# Mutating a minibinder against a Listeria phage connector protein

The target is the phage gp6-like head-tail connector protein from Listeria: MEIEVIKNHLKVEHEFDDALISQIYLPTAQSEIKGAVTFQDDNSFFENRPTFNTAVLLLLGHYYENRKATSLNNMNEIPFGVDSLIQRLRGEYSKWKLDNSTQE

The starting binder is a 64-residue minibinder with three helices: SIAEDFIEFLRKIKSAKNEDEVKRILKEFLRKVLGFDDDDDDEEEEDYMEEFYEFALRVWKRRQ

Backbone model:
Amino acid sequence: MEIEVIKNHLKVEHEFDDALISQIYLPTAQSEIKGAVTFQDDNSFFENRPTFNTAVLLLLGHYYENRKATSLNNMNEIPFGVDSLIQRLRGEYSKWKLDNSTQE
Amino acid sequence: SIAEDFIEFLRKIKSAKNEDEVKRILKEFLRKVLGFDDDDDDEEEEDYMEEFYEFALRVWKRRQ
């Protein structure tokens, strides 16, 4: 097999992984974490929130490691740290809702 | 964006020469994306650092 064929194959594989991360895994991770915290359209709560970004990033890493997954269990498994962050986010969300309803 | 930063992080990890570089690359990435500061002594932050570090090491070792 010629070296140029091997190099081209590796380049295509990396570009595919990059597209998966940006177009599928990150949006999916964001949607999964948001849905675990609230059913309401309170997207401003999640903006620039470290607990949310940490949970999304952990889940993104999980998707990336399992990008060749062969079962739904890999997609449905939540890393231990993500569960803890979801619980923190639920508490933060409850406080945020109270603050927004009573402040001013 | 987080996606662009994560992609670049993976590339840097795959090119790291030793575990000290892996750790340094990870810390820079987490500071940029998550805002982890040295003045924060949160125990949960340290737990997340361990999970991220184990992930980074797995990425690095798969390239070895």
């Amino acid at each position: 097999m010629e070296i140029e064929v091997i190099k081209n194959h590796l380049k295509v594989e990396h570009e595919f992984d990059d597209a998966l991360i940006s177009q599928i895994y990150l949006p999916t991770a964001q949607s999964e974490i948001k849905g675990a915290v609230t059913f309401q359209d309170d997207n401003s709560f999640f903006e620039n929130r470290p607990t949310f970004n940490t949970a999304v990033l952990l889940l993104l890493g999980h998707y990336y490691e399992n990008r060749k997954a062969t079962s739904l269990n890999n997609m449905n498994e939540i890393p231990f740290g993500v569960d803890s962050l979801i619980q923190r986010l639920r508490g933060e969300y409850s406080k945020w809702k109270l603050d927004n309803s009573t402040q001013e | 964006s987080i996606a662009e930063d994560f992609i670049e992080f993976l590339r840097k990890i795959k090119s790291a020469k030793n575990e000290d570089e892996v750790k340094r690359i990870l810390k820079e990435f987490l500071r940029k994306v998550l805002g982890f500061d040295d003045d924060d002594d949160d125990e949960e932050e340290e737990d997340y650092m361990e999970e991220f570090y184990e992930f980074a090491l797995r990425v690095w070792k798969r390239r070895q």

The site is mostly helical. Target residues I21, L26, L57, L58, L60 and Y64 form a hydrophobic surface, with charges supplied by D18, E65 and R88. All structures and binding effects here are computed predictions, not experimental results.

Each design mutates the baseline, meaning the best binder so far, and is compared with it. Mutated residues always belong to the binder.

## Design 1: I2->M, F36->V, E44->L, Y48->A

In the starting binder, I2 touches target L26, F36 has no stable contact, E44 forms a salt bridge with target R88, and Y48 rests against target T54 and L85.

Together, the mutations are predicted to improve binding, and all four enter the baseline. M2 keeps target L26 and adds N53 and L57, while L44 and A48 only graze the target and V36 stays free. Methionine's longer reach may help, but its contribution cannot be separated from the others.

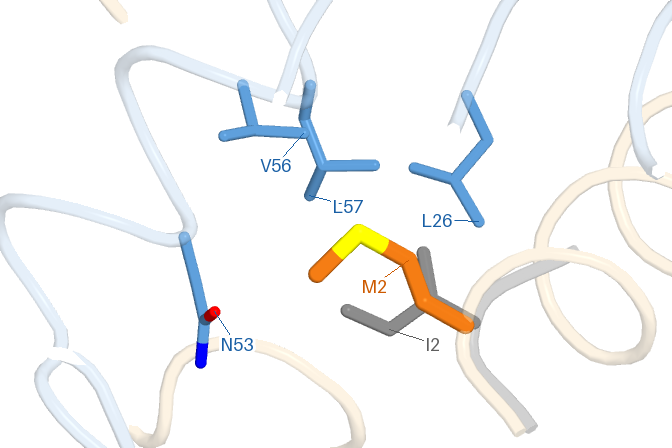
I2->M beside target L26, N53, V56 and L57, with the old side chain gray, the new one orange and target residues blue. In every panel, a dashed line is a polar contact in that particular model; only those that persist from model to model count as bonds in the text.

## Design 2: L34->F, E51->A, F52->I, F55->P

Binder L34 touches target N53, T54 and L57, and E51 hydrogen-bonds to the backbone of target G81. F52 covers target L57 and L58, while F55 lies against target G61, Y64 and E65.

This set is predicted to impair binding severely, and the binder cannot be placed reliably. Proline probably disrupts helix 3, though any of the four changes could contribute.

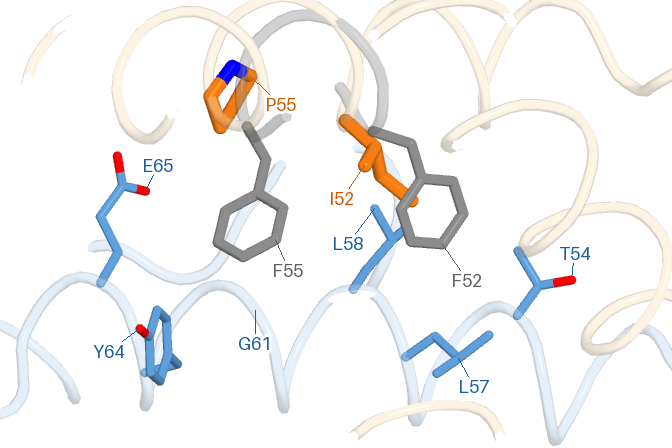
F52->I and F55->P, overlaid on the baseline's pose, near target L57, L58, G61 and Y64.

## Design 3: L34->W, D42->E, F52->V, R58->N

Binder L34 and F52 both meet the patch around target L57. D42 and R58 form salt bridges with target R88 and E65, respectively.

The prediction is that binding is greatly impaired. W34 touches target P50 and hydrogen-bonds to T54 but leaves L57, while V52 retains its position's partners. Both salt bridges disappear, although N58 hydrogen-bonds to target E65. The new contacts may not make up for lost charge pairs and a smaller side chain at 52.

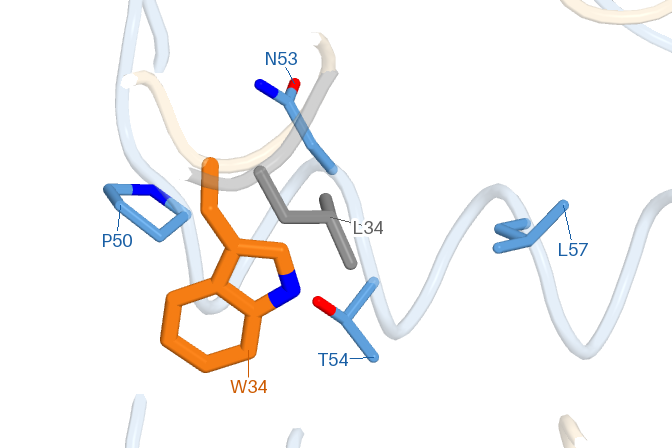
L34->W with target P50, N53, T54 and L57.

## Design 4: I7->L, L10->V, D42->R, E51->G

In helix 1, I7 touches target D18 and I21, and L10 touches target Y64. D42 pairs with target R88, and E51 bonds to target G81.

These mutations are predicted to impair binding sharply. L7 and V10 keep those partners, but R42 loses the salt bridge and G51 the hydrogen bond. Binder E45 picks up target R88 instead. The lost polar contacts and a helix-loosening glycine are plausible causes.

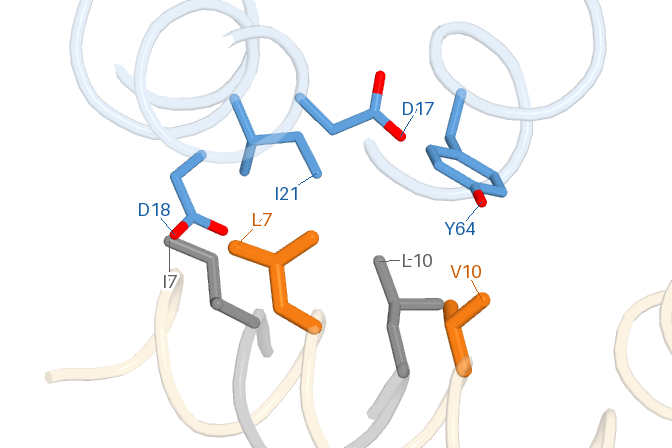
I7->L and L10->V beside target D17, D18, I21 and Y64.

## Design 5: F6->M

The ring of binder F6, in helix 1, sits among target I21, L60 and Y64.

Methionine here is predicted to impair binding. Of those three target residues, M6 retains only L60, suggesting that a broad ring spans this patch better than a slender, flexible chain.

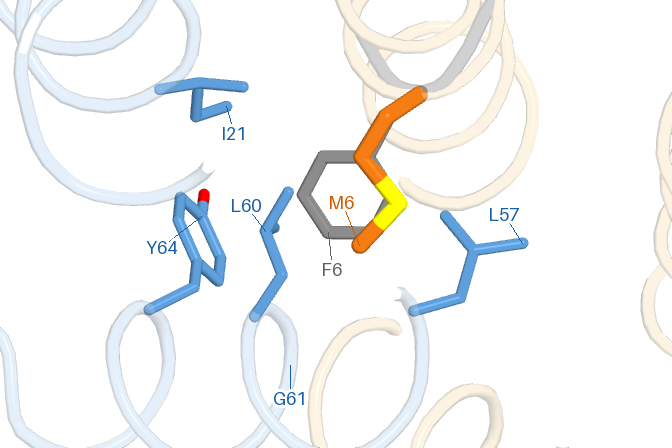
F6->M among target I21, L57, L60, G61 and Y64.

## Design 6: L10->M, A48->G, E51->G, F55->H

Binder L10 and F55 share target Y64. A48 brushes target T54 and L58, and E51 bonds to the backbone of target G81.

A large impairment of binding is predicted, with no dependable bound arrangement. Two glycines may destabilize helix 3, and histidine offers a more polar surface than phenylalanine.

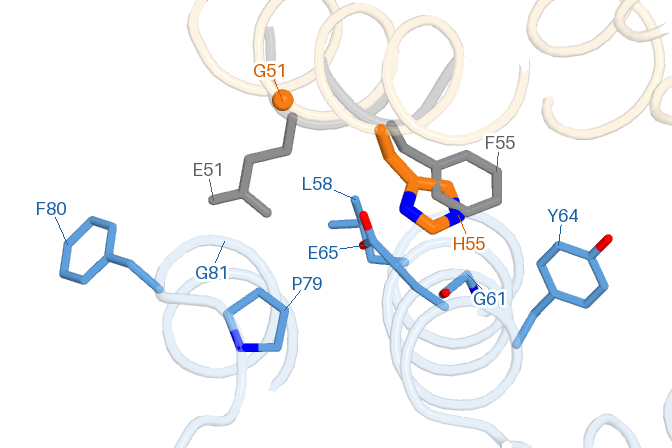
F55->H and E51->G, overlaid on the baseline's pose, near target G61, Y64, E65 and G81.

## Design 7: N18->S, E51->L, F52->M, F55->I

Binder N18 is a loop residue without a lasting target contact. Along helix 3, E51 bonds to target G81, F52 covers target L57 and L58, and F55 meets target G61, Y64 and E65.

The combination is predicted to impair binding. L51 trades the hydrogen bond for contact with target L58, M52 keeps both leucines, and I55 reaches only target G61. Binder R62 also sits near the like-charged target R67. Reduced coverage at 55 is one likely cost.

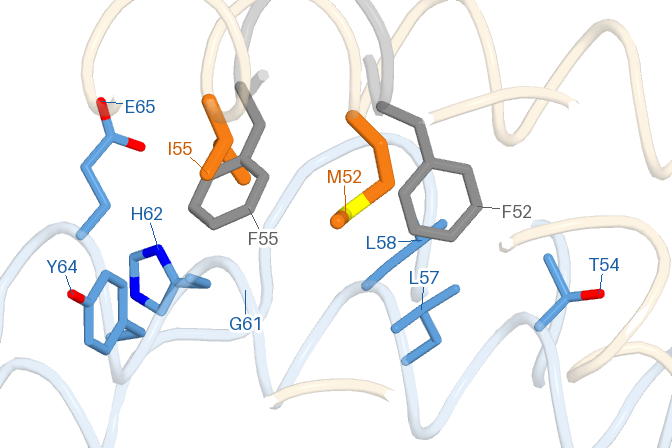
F55->I and F52->M with target L57, L58, G61, Y64 and E65.

## Design 8: F29->V

From helix 2, binder F29 reaches target L57.

The swap is predicted to impair binding. V29 makes no stable target contact, probably because valine is too short. New contacts from binder M2 to target V56 and binder F6 to target G61 apparently do not compensate.

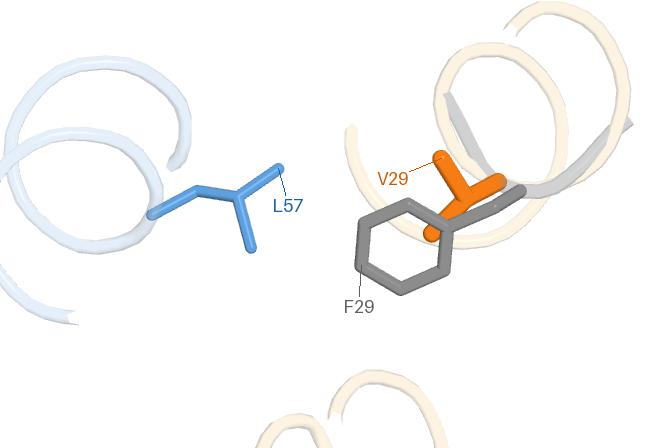
F29->V and target L57.

## Design 9: A3->Y, E51->F, F55->S, R58->G

Binder A3 sits against target S22, and E51 bonds to target G81. F55 covers the patch around target Y64, while R58 pairs with target E65.

Binding is predicted to be heavily impaired, and the binder's placement becomes uncertain. Serine and glycine remove a ring and a charge, while the new aromatics may crowd their surroundings.

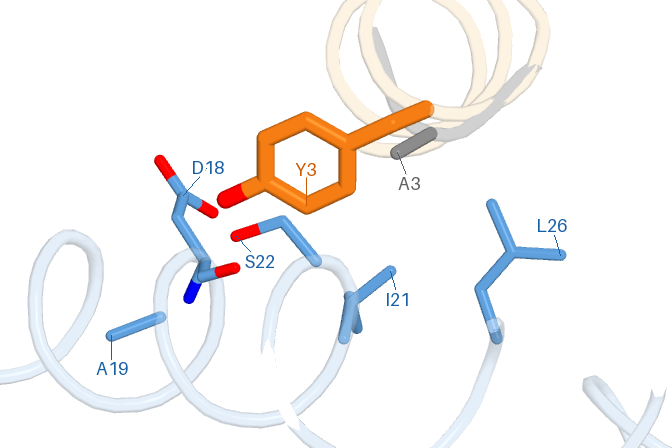
A3->Y, overlaid on the baseline's pose, near target D18, I21, S22 and L26.

## Design 10: F6->L, L44->F, E45->P, F52->Y

Binder F6 contacts target I21, L60 and Y64, and F52 contacts target L57 and L58. L44 and E45 only skim target R88.

The changes are predicted to impair binding greatly, leaving no trustworthy contacts to inspect. Proline may distort helix 3, and tyrosine's hydroxyl may suit the target's leucines poorly.

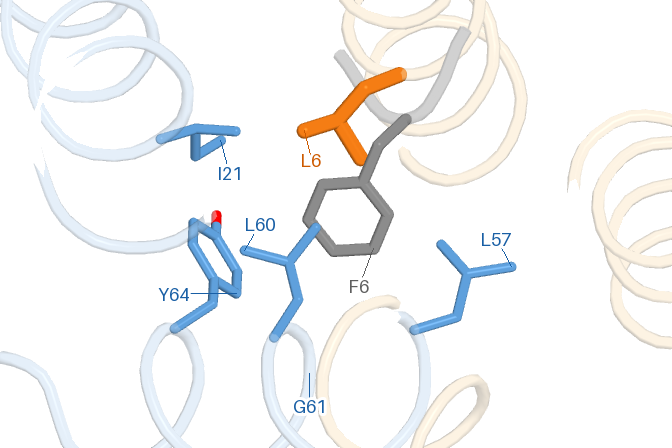
F6->L, overlaid on the baseline's pose, among target I21, L57, L60 and Y64.

## Design 11: L34->M

Binder L34, in helix 2, nestles against target N53, T54 and L57.

This mutation is predicted to impair binding. M34 holds target T54 and L57 but loses N53. Both side chains are hydrophobic, so leucine's branched shape probably matters.

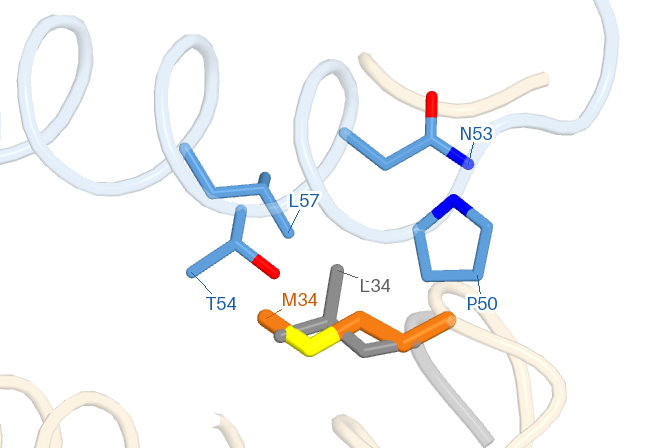
L34->M beside target P50, N53, T54 and L57.

## Design 12: F6->M, I7->K, L44->F, A48->S

Binder F6 and I7 share target I21, with F6 also reaching target L60 and Y64. L44 lightly touches target R88, as A48 does target T54 and L58.

Here the predicted impairment of binding is large, and no reliable complex emerges. F6->M alone costs less, so the other changes seem to add harm, perhaps through placing lysine's charge beside target I21.

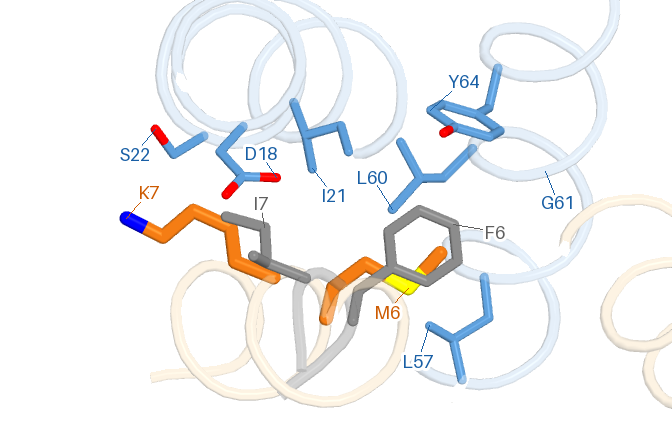
F6->M and I7->K with target D18, I21, L60 and Y64.

## Design 13: I7->H, V33->D, D42->E, E51->L

Binder I7 meets target D18 and I21, and V33 meets target L57. D42 and E51 make polar links to target R88 and G81, respectively.

The set is predicted to impair binding severely, with the binding position unresolved. Aspartate beside the hydrophobic target L57 is a plausible problem, since burying a charge is costly.

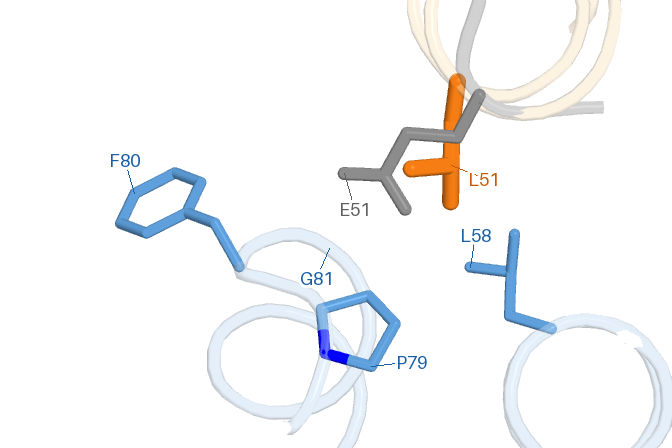
E51->L, overlaid on the baseline's pose, near target L58, P79, F80 and G81.

## Design 14: E46->K

Binder E46 lies in helix 3 and has no persistent contact with the target.

Reversing its charge is predicted to improve binding, and K46 joins the baseline. It has no stable target contact either, although binder L44 now rests against target L85. Contacts at 46 do not explain the gain. Lysine may ease repulsion within this very acidic stretch of the binder and steady the helix.

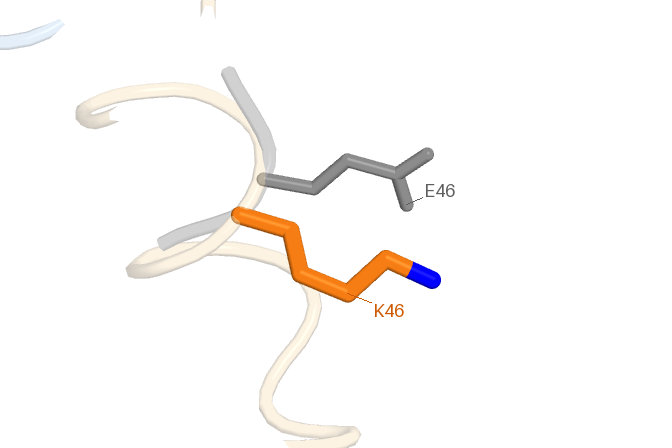
E46->K, with no target residue close enough to be drawn.

## Design 15: F52->P, F55->K, R58->N, R62->T

Binder F52 covers target L57 and L58, and F55 meets target G61, Y64 and E65. R58 and R62 both form salt bridges with target E65.

Replacing all four is predicted to impair binding drastically, and the binder finds no convincing placement. Helix 3 loses much of its contact face while gaining a proline, and either could account for the result.

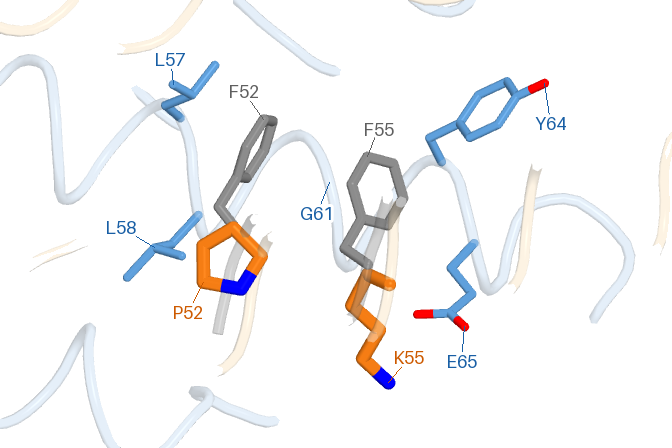
F55->K and F52->P, overlaid on the baseline's pose, near target L57, L58, Y64 and E65.

## Design 16: M2->V, L10->Y, L34->Q, F55->G

Binder M2 touches target L26 and N53, and L34 touches target N53, T54 and L57. L10 and F55 both lean on target Y64.

These mutations are predicted to impair binding by a wide margin, and the bound geometry is uncertain. Removing the ring at 55 and making 34 polar probably erode the hydrophobic interface, though neither change is tested alone.

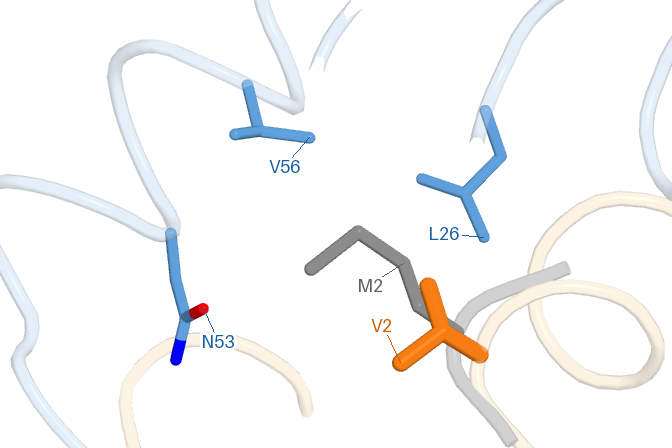
M2->V, overlaid on the baseline's pose, beside target L26, N53 and V56.

## Design 17: F29->A

In the baseline, binder F29 still rests on target L57.

Alanine is predicted to impair binding greatly. A29 loses the contact, while binder M2, F6 and F52 gain target V56, G61 and T54, respectively. Valine loses the same contact with a milder penalty against the earlier baseline, so bulk here may also support the binder's own fold.

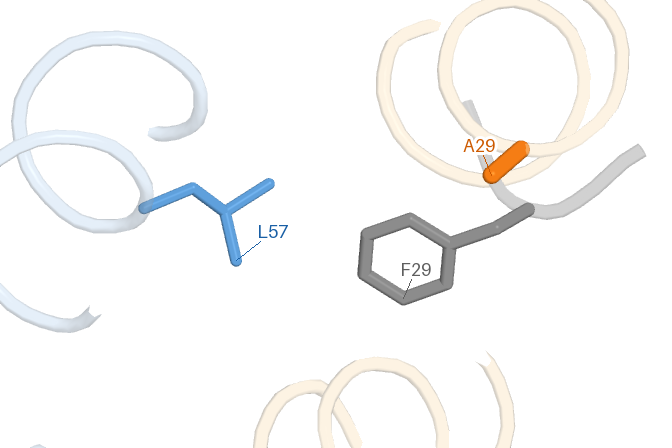
F29->A and target L57.

## The final design

Design 14 is the best overall, carrying I2->M, F36->V, E44->L, E46->K and Y48->A. Together these are predicted to improve binding greatly over the start, and the interface is modelled with confidence.

Its sequence is: SMAEDFIEFLRKIKSAKNEDEVKRILKEFLRKVLGVDDDDDDELEKDAMEEFYEFALRVWKRRQ

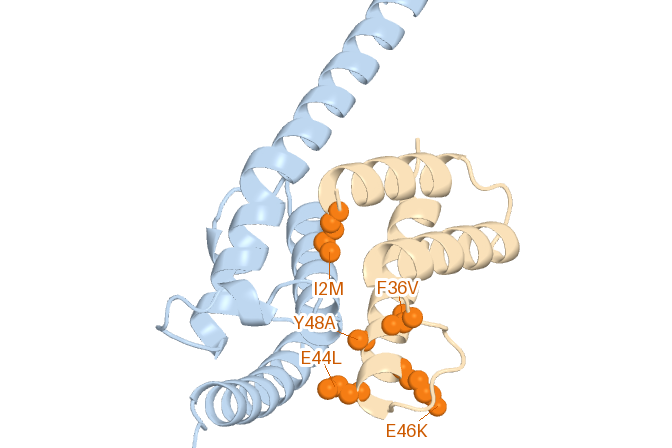
The final complex, with the target pale blue, the binder pale orange and side chains that differ from the start as orange spheres.

## What this target wants from a binder

The predictions favor a closely fitted hydrophobic face around target L57 and Y64. Single mutations give the clearest evidence: phenylalanine is preferred over methionine at binder position 6, phenylalanine over valine or alanine at 29, and leucine over methionine at 34. Binder F52 covers target L57 and L58, and F55 lies over target G61 and Y64. Every design replacing either ring fares worse, though always with other mutations present. Binder M2, A3, I7 and L10 extend the nonpolar face along helix 1.

Around that face, the favored design pairs opposite charges: binder R11 with target D18, binder D42 with target R88, and binder R58 and R62 with target E65. Binder E51 hydrogen-bonds to the backbone of target G81, and binder L44 lies against target S84, L85 and R88. Lysine is favored over glutamate at binder position 46, even without a direct contact.

The predictions argue against shrinking the interface aromatics. Less directly, since the evidence comes from combined mutations, they also discourage proline or glycine in helix 3 and polar or charged side chains on the hydrophobic face.